Researcher: The binder covers a helix and neighbouring loops and strands on a FeoA family protein from Ezakiella. It is a minibinder of 81 residues.

Target: MRTIEDLKINETATVKKLHGDTAVKKHIMDMGITKGTDVTLVKVAPLGDPMELRVRGYELSIRAAEAKKIEIE

Starting binder: DEWDKIDKRYDKVFDKELKSPLFKKGLGIAFLELPLHEDDKEGEGSSFVVLRRKPGTNRVFYEILKTKEEFEKLKKEYLSQ

Computed backbone of the complex, before any changes:
């Protein structure tokens, strides 16, 4: 299974499936990360966490634990 | 299957609100009412999300409000300027 955590800098992929319990999935979707959305890895903090993504034309930070729950195509 | 329907409702709201002049060119703020269920039961299961763009960037911060009342109050305050 390939996830957002596996993206390389400046690589874009499409969200295939969200994993986790209802609360985890809802939180990820509330950030604008939904099935079929293109996400690009913009940068990663020096310690590997957080990760900055571009989605829907804006950039936001997510935790690596969240990135592991976001399966990509 | 249920999550596919939720995804579509979220996409519709995000697409609409992110195109608004308030978010793109104005105060850099978007108000998203994101229904978890099709027949929303008095705000139960809905997320009330506020996105704020950092001036001069595409970077946003988000806040999830607990109630529709808080969400609508904040939204009216911004629109009444």
């Amino acid at each position: 299974m390939r996830t957002i955590e596996d993206l390389k800098i400046n690589e874009t992929a499409t969200v295939k499936k969200l994993h986790g319990d209802t609360a985890v999935k809802k939180h990820i979707m509330d950030m604008g990360i939904t099935k079929g959305t293109d996400v690009t890895l913009v940068k990663v903090a020096p310690l590997g966490d957080p990760m900055e993504l571009r989605v829907r034309g804006y950039e936001l930070s997510i935790r690596a634990a969240e990135a592991k729950k976001i399966e990509i195509e | 299957d249920e999550w596919d329907k939720i995804d579509k409702r979220y996409d519709k709201v995000f697409d609409k609100e992110l195109k608004s002049p308030l978010f793109k060119k104005g105060l850099g703020i978007a108000f998203l009412e994101l229904p978890l269920h099709e027949d929303d039961k008095e705000g139960e299961g809905s997320s009330f999300v506020v996105l704020r763009r950092k001036p001069g960037t595409n970077r946003v911060f988000y806040e999830i409000l607990k109630t529709k009342e808080e969400f609508e109050k904040l939204k009216k305050e911004y629109l009444s300027q």

How do they meet?

Modeller: The binder's first helix lies across target M29, T34, K35 and R56, while its sheet meets target D30 and Y58. The structures and binding effects here are a prediction model's estimates, presumably sensible but not measured. Each design is compared with the template, the best binder so far, and every swap is in the binder.

Researcher: In the first helix, D11 hydrogen-bonds to target T34 and forms a salt bridge with target R56. What does D11N do?

Modeller: Computed binding holds steady, so the template stays. Asparagine hydrogen-bonds to both residues, which suggests that a neutral group of similar shape can stand in for the charge.

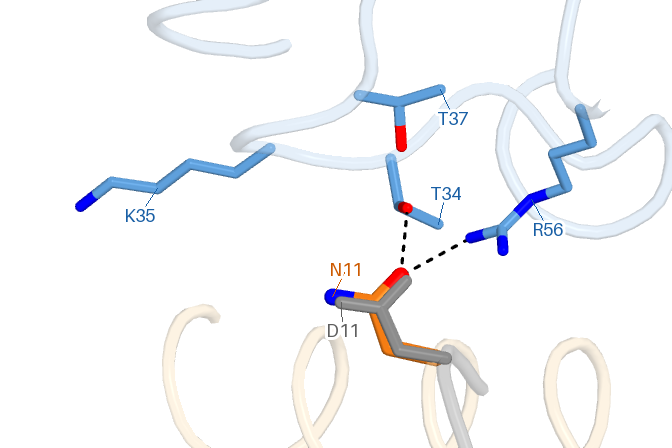
D11N near target T34, K35 and R56, with the old side chain gray, the new one orange and target residues blue. Only one of the repeated predictions is pictured each time, with dashes for its possible hydrogen bonds; the discussion ignores those that don't recur across predictions.

Researcher: I64, in the third strand, rests against target D30. What about I64T?

Modeller: No real change is predicted, and the swap is dropped. Threonine only grazes D30, so that packing probably contributes little.

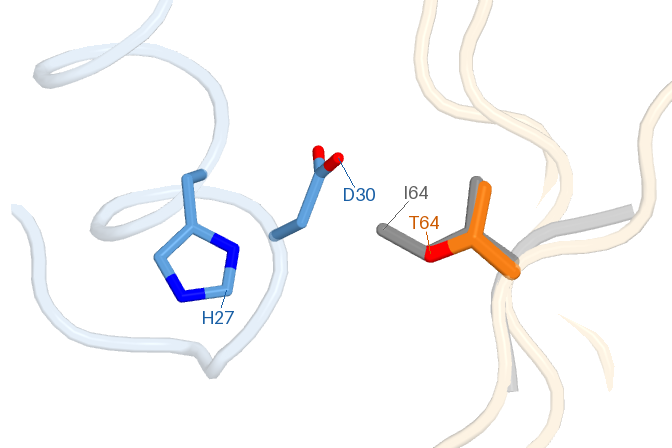
I64T with target H27 and D30.

Researcher: Take L34E with L51V. L34, in the first strand, brushes target D30, and L51, in the second, packs against target Y58.

Modeller: Computed binding goes down. Neither new residue keeps a steady hold on the target. Valine may be too short to reach Y58, or glutamate unwelcome near the acidic D30, but the pair cannot be separated.

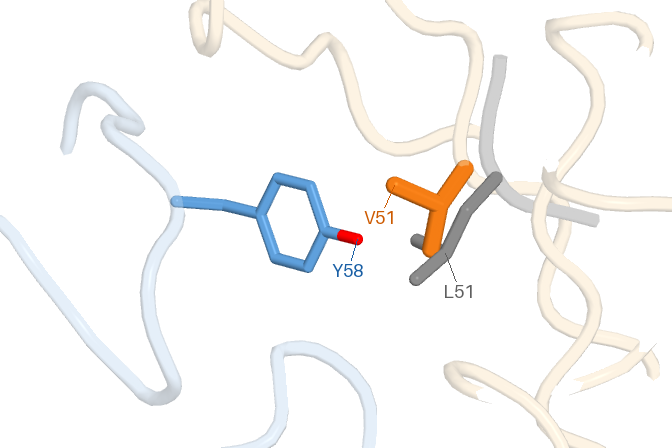
L51V with target Y58.

Researcher: How about D4P with S46N? In the first helix, D4 forms a salt bridge with target K35, and in the second strand, S46 skims target K26.

Modeller: The pair is predicted to weaken binding sharply, and the binder's placement becomes too uncertain to read contacts. Proline removes the charge and could distort the helix, although S46N may contribute too.

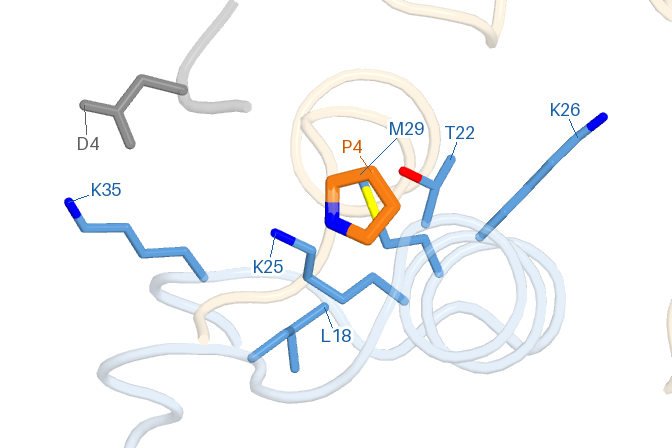
D4P laid onto the earlier design's pose, with target residues including K25, M29 and K35.

Researcher: What if S46P comes with L18I? The binder's L18, in the first helix, lies against target R56 and Y58.

Modeller: Computed binding is about level, leaving the template in place. Isoleucine keeps both contacts, and proline skims target K26 as serine does, so the interface seems little disturbed.

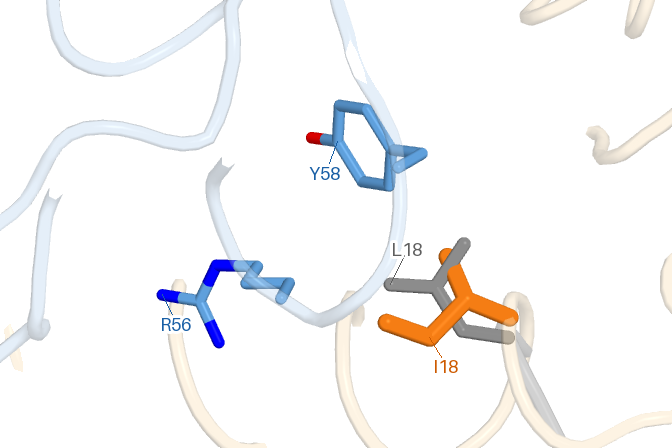
L18I with target R56 and Y58.

Researcher: Consider D7A with D11Y, both in the first helix. D7 leans on target K35, and D11 holds target T34 and R56.

Modeller: Down goes computed binding. Alanine makes only glancing contact, while tyrosine packs against R56 without the salt bridge or the T34 hydrogen bond. Binder L51 also leaves target Y58. The lost polar bonds are a plausible cause, though either swap could be responsible.

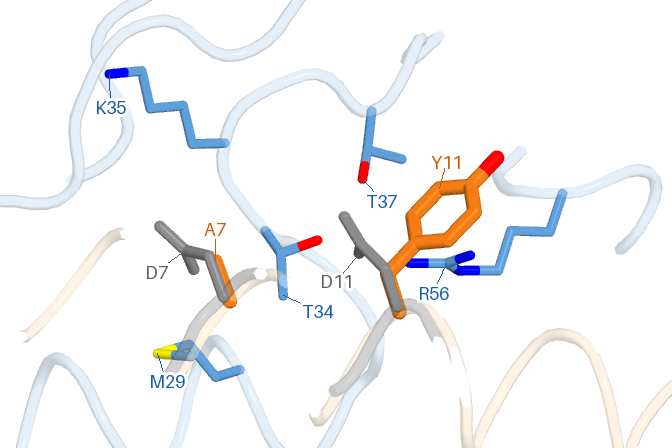
D11Y and D7A with target M29, T34, K35 and R56.

Researcher: K66 sits in a loop with no lasting target contact. Does K66E matter?

Modeller: Computed binding scarcely moves, and the template stands. Glutamate also stays clear of the target, which probably explains why the charge reversal is tolerated.

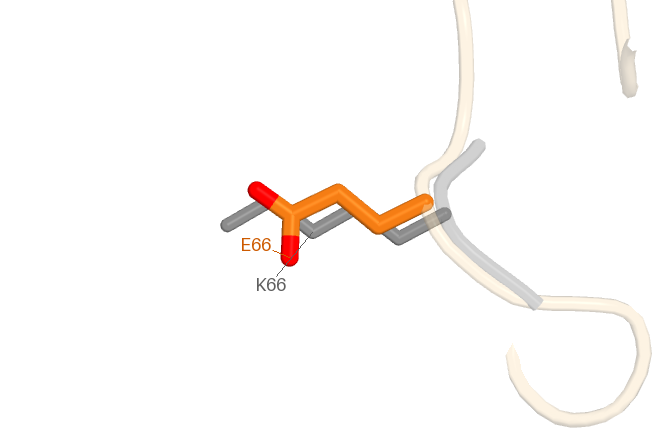
K66E, with no target residue close enough to be drawn.

Researcher: Y62, in the third strand, hydrogen-bonds to target H27 and packs against it and target M31. What happens with Y62Q?

Modeller: Predicted binding is much the same, so tyrosine stays. Glutamine trades those contacts for a hydrogen bond to the backbone of target D30. The ring appears replaceable.

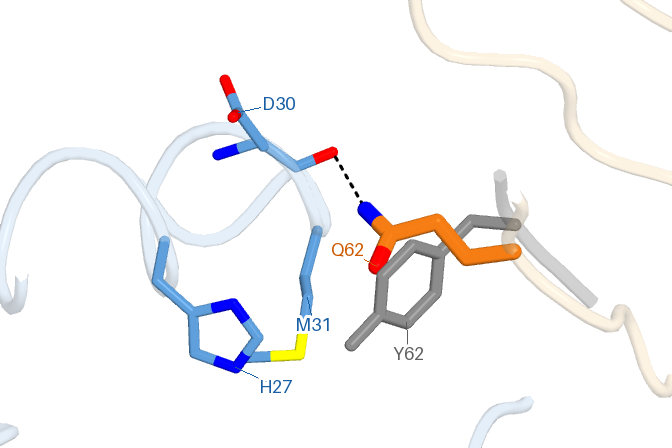
Y62Q with target H27, D30 and M31.

Researcher: What about D7E, lengthening the side chain that leans on target K35?

Modeller: Computed binding goes up, and this design becomes the template. Glutamate packs against target M29 and T34 and hydrogen-bonds to the K35 backbone, although binder Y10 loses its T34 contact. The extra methylene likely lets position 7 reach more of the surface.

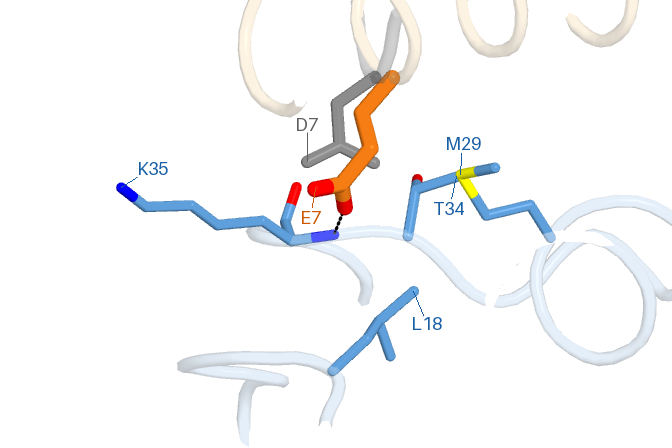
D7E with target L18, M29, T34 and K35.

Researcher: Take two loop swaps, G45L and R59N. G45 grazes target K26, and R59 forms a salt bridge with target E52.

Modeller: They leave computed binding essentially unchanged and are not kept. Leucine still only grazes K26, and asparagine merely brushes target E52 and E59. That salt bridge seems dispensable, at least in this pairing.

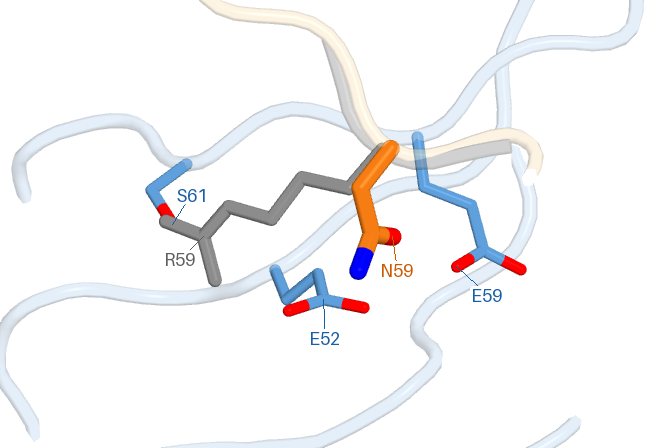
R59N with target E52, E59 and S61.

Researcher: And Y62M, replacing the ring that touches target H27 and M31?

Modeller: That is predicted to strengthen binding, and it joins E7 in the template. Methionine packs against target D30 and M31, giving up H27. A flexible, nonpolar chain may fit beside M31 better than either a rigid ring or polar glutamine.

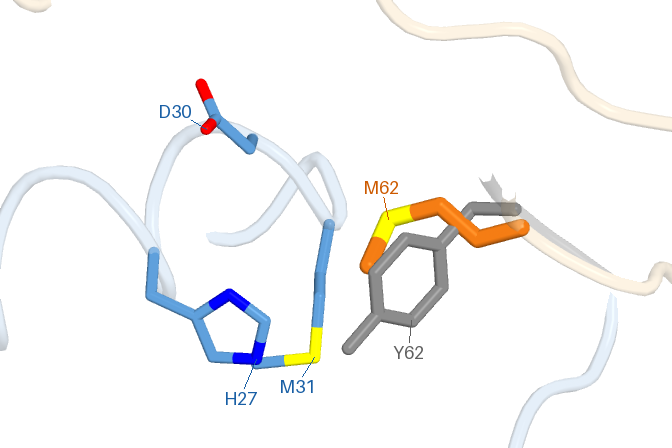
Y62M with target H27, D30 and M31.

Researcher: E7 touches target M29 and T34 and bonds to the backbone of target K35. How does E7W fare?

Modeller: Computed binding goes down, so E7 remains. Tryptophan packs against all three and target L18, but the hydrogen bond disappears and binder W3 loses target T22. The bulky ring may nudge the helix out of place.

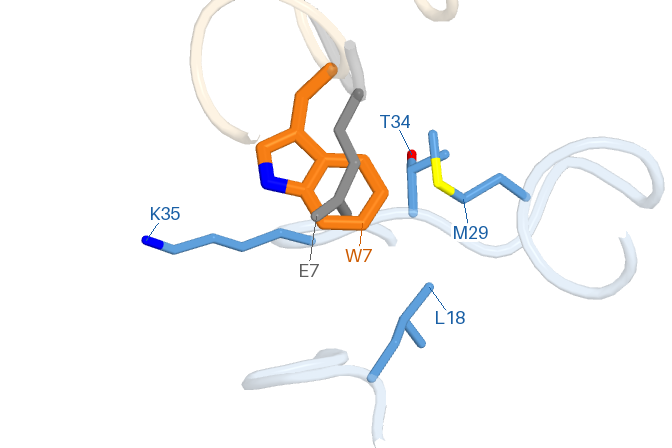
E7W with target L18, M29, T34 and K35.

Researcher: What about E7M at that same site, together with L36Y? L36, in a loop, lightly touches target T22, K26 and M29.

Modeller: Computed binding goes up, and both enter the template. Tyrosine settles against K26 and M29, while methionine covers target L18, M29, T34 and K35. Tryptophan reaches those same four, so contacts alone don't explain the difference. Methionine's flexibility or tyrosine's added packing could be responsible.

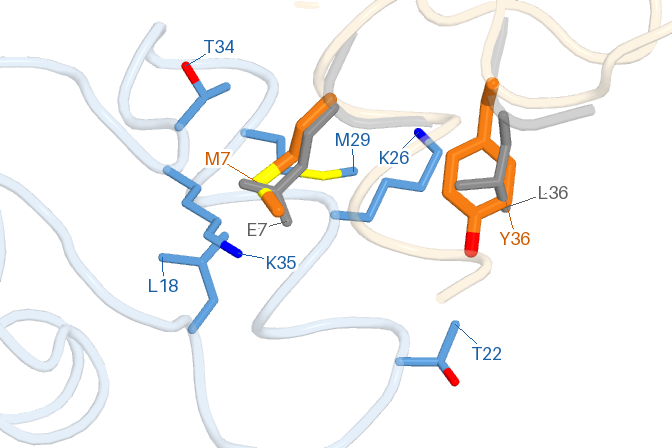
E7M and L36Y with target L18, T22, K26, M29, T34 and K35.

Researcher: D11 still holds target T34 and R56. What does D11E do?

Modeller: It is predicted to weaken binding. Glutamate keeps the R56 salt bridge but loses the T34 hydrogen bond. Binder D15 also loses a salt bridge to R56, and binder M7 slips off target L18. Since asparagine is tolerated, length probably matters more here than charge.

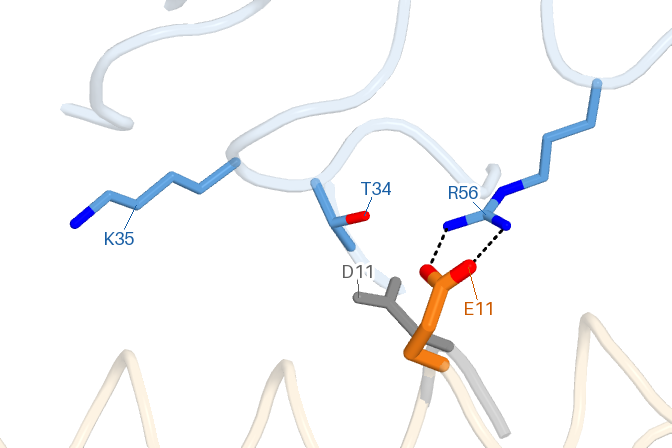
D11E with target T34, K35 and R56.

Researcher: Suppose D11S instead, with I6A. In the first helix, I6 packs against target M29.

Modeller: Computed binding goes down steeply. Serine hydrogen-bonds to target T34 and R56, but alanine hardly reaches M29, and binder Y36 loses it too. Uncovering that hydrophobic side chain is a likely cost, though serine may share the blame.

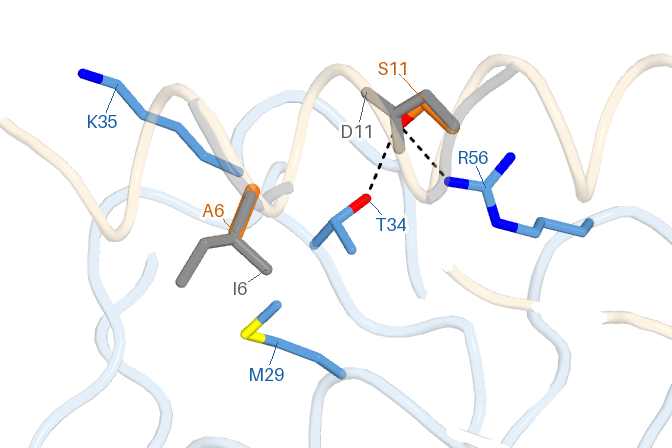
D11S and I6A with target M29, T34, K35 and R56.

Researcher: How about F14Y with V49N? F14, in the first helix, lies on target G32 and R56, and V49, in the second strand, on target D30.

Modeller: Together they are predicted to weaken binding. Tyrosine keeps its packing, adds target Y58 and hydrogen-bonds to the backbone of D30 and G32. Asparagine bonds to the D30 backbone too. These bonds may not repay the cost of stripping water from the new polar groups.

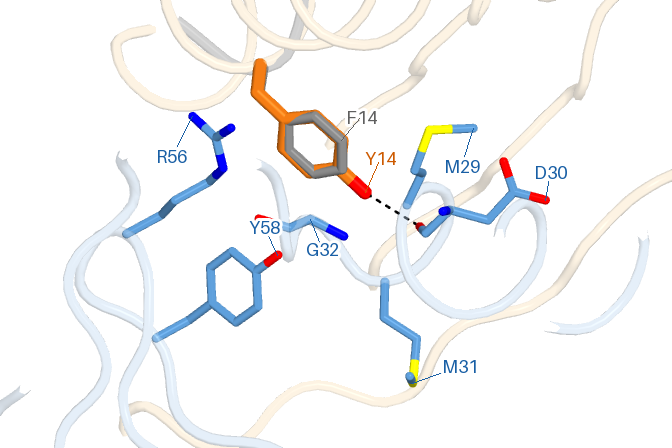
F14Y with target D30, G32, R56 and Y58.

Researcher: S47, in the second strand, hydrogen-bonds to target K26 and D30. What happens with S47I?

Modeller: Computed binding goes down a long way. Isoleucine packs against D30 but can form neither bond, and binder Y36 loses target M29. Covering a charged group while removing its polar partner is probably costly.

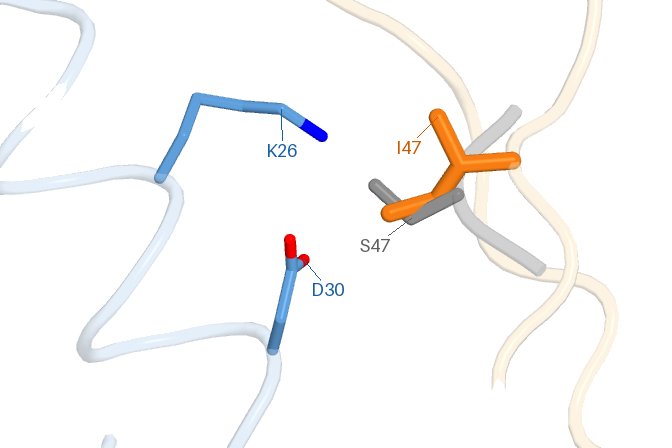
S47I with target K26 and D30.

Researcher: Which design comes out best overall?

Modeller: The template carrying D7M, L36Y and Y62M. Its computed binding is far above the starting binder's, and its interface is predicted with confidence.

Final binder: DEWDKIMKRYDKVFDKELKSPLFKKGLGIAFLELPYHEDDKEGEGSSFVVLRRKPGTNRVFMEILKTKEEFEKLKKEYLSQ

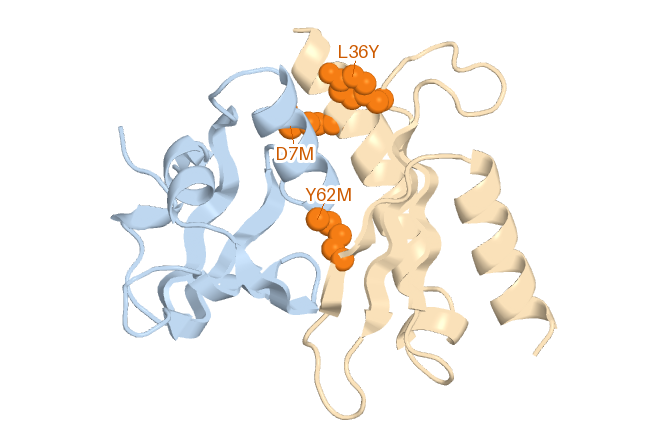
The whole final complex, with the target pale blue, the binder pale orange and side chains that differ from the start as orange spheres.

Researcher: So what does this target want from a binder?

Modeller: The predictions favor nonpolar cover over target M29, from binder W3, I6, M7, Y10 and Y36, and a flexible methionine at 62 beside target M31. They also favor small polar partners: serine at 47 for target K26 and D30, and aspartate or asparagine at 11 for target T34 and R56. Binder F14, L18, V49 and L51 supply further packing, D4 pairs with target K35, and N58 and V60 make backbone hydrogen bonds to target E59.

They argue against isoleucine at 47, tryptophan at 7 and glutamate at 11. Less certainly, because these swaps come in pairs, they discourage proline at 4, shorter side chains at 6 or 51, and added polarity at 14 and 49.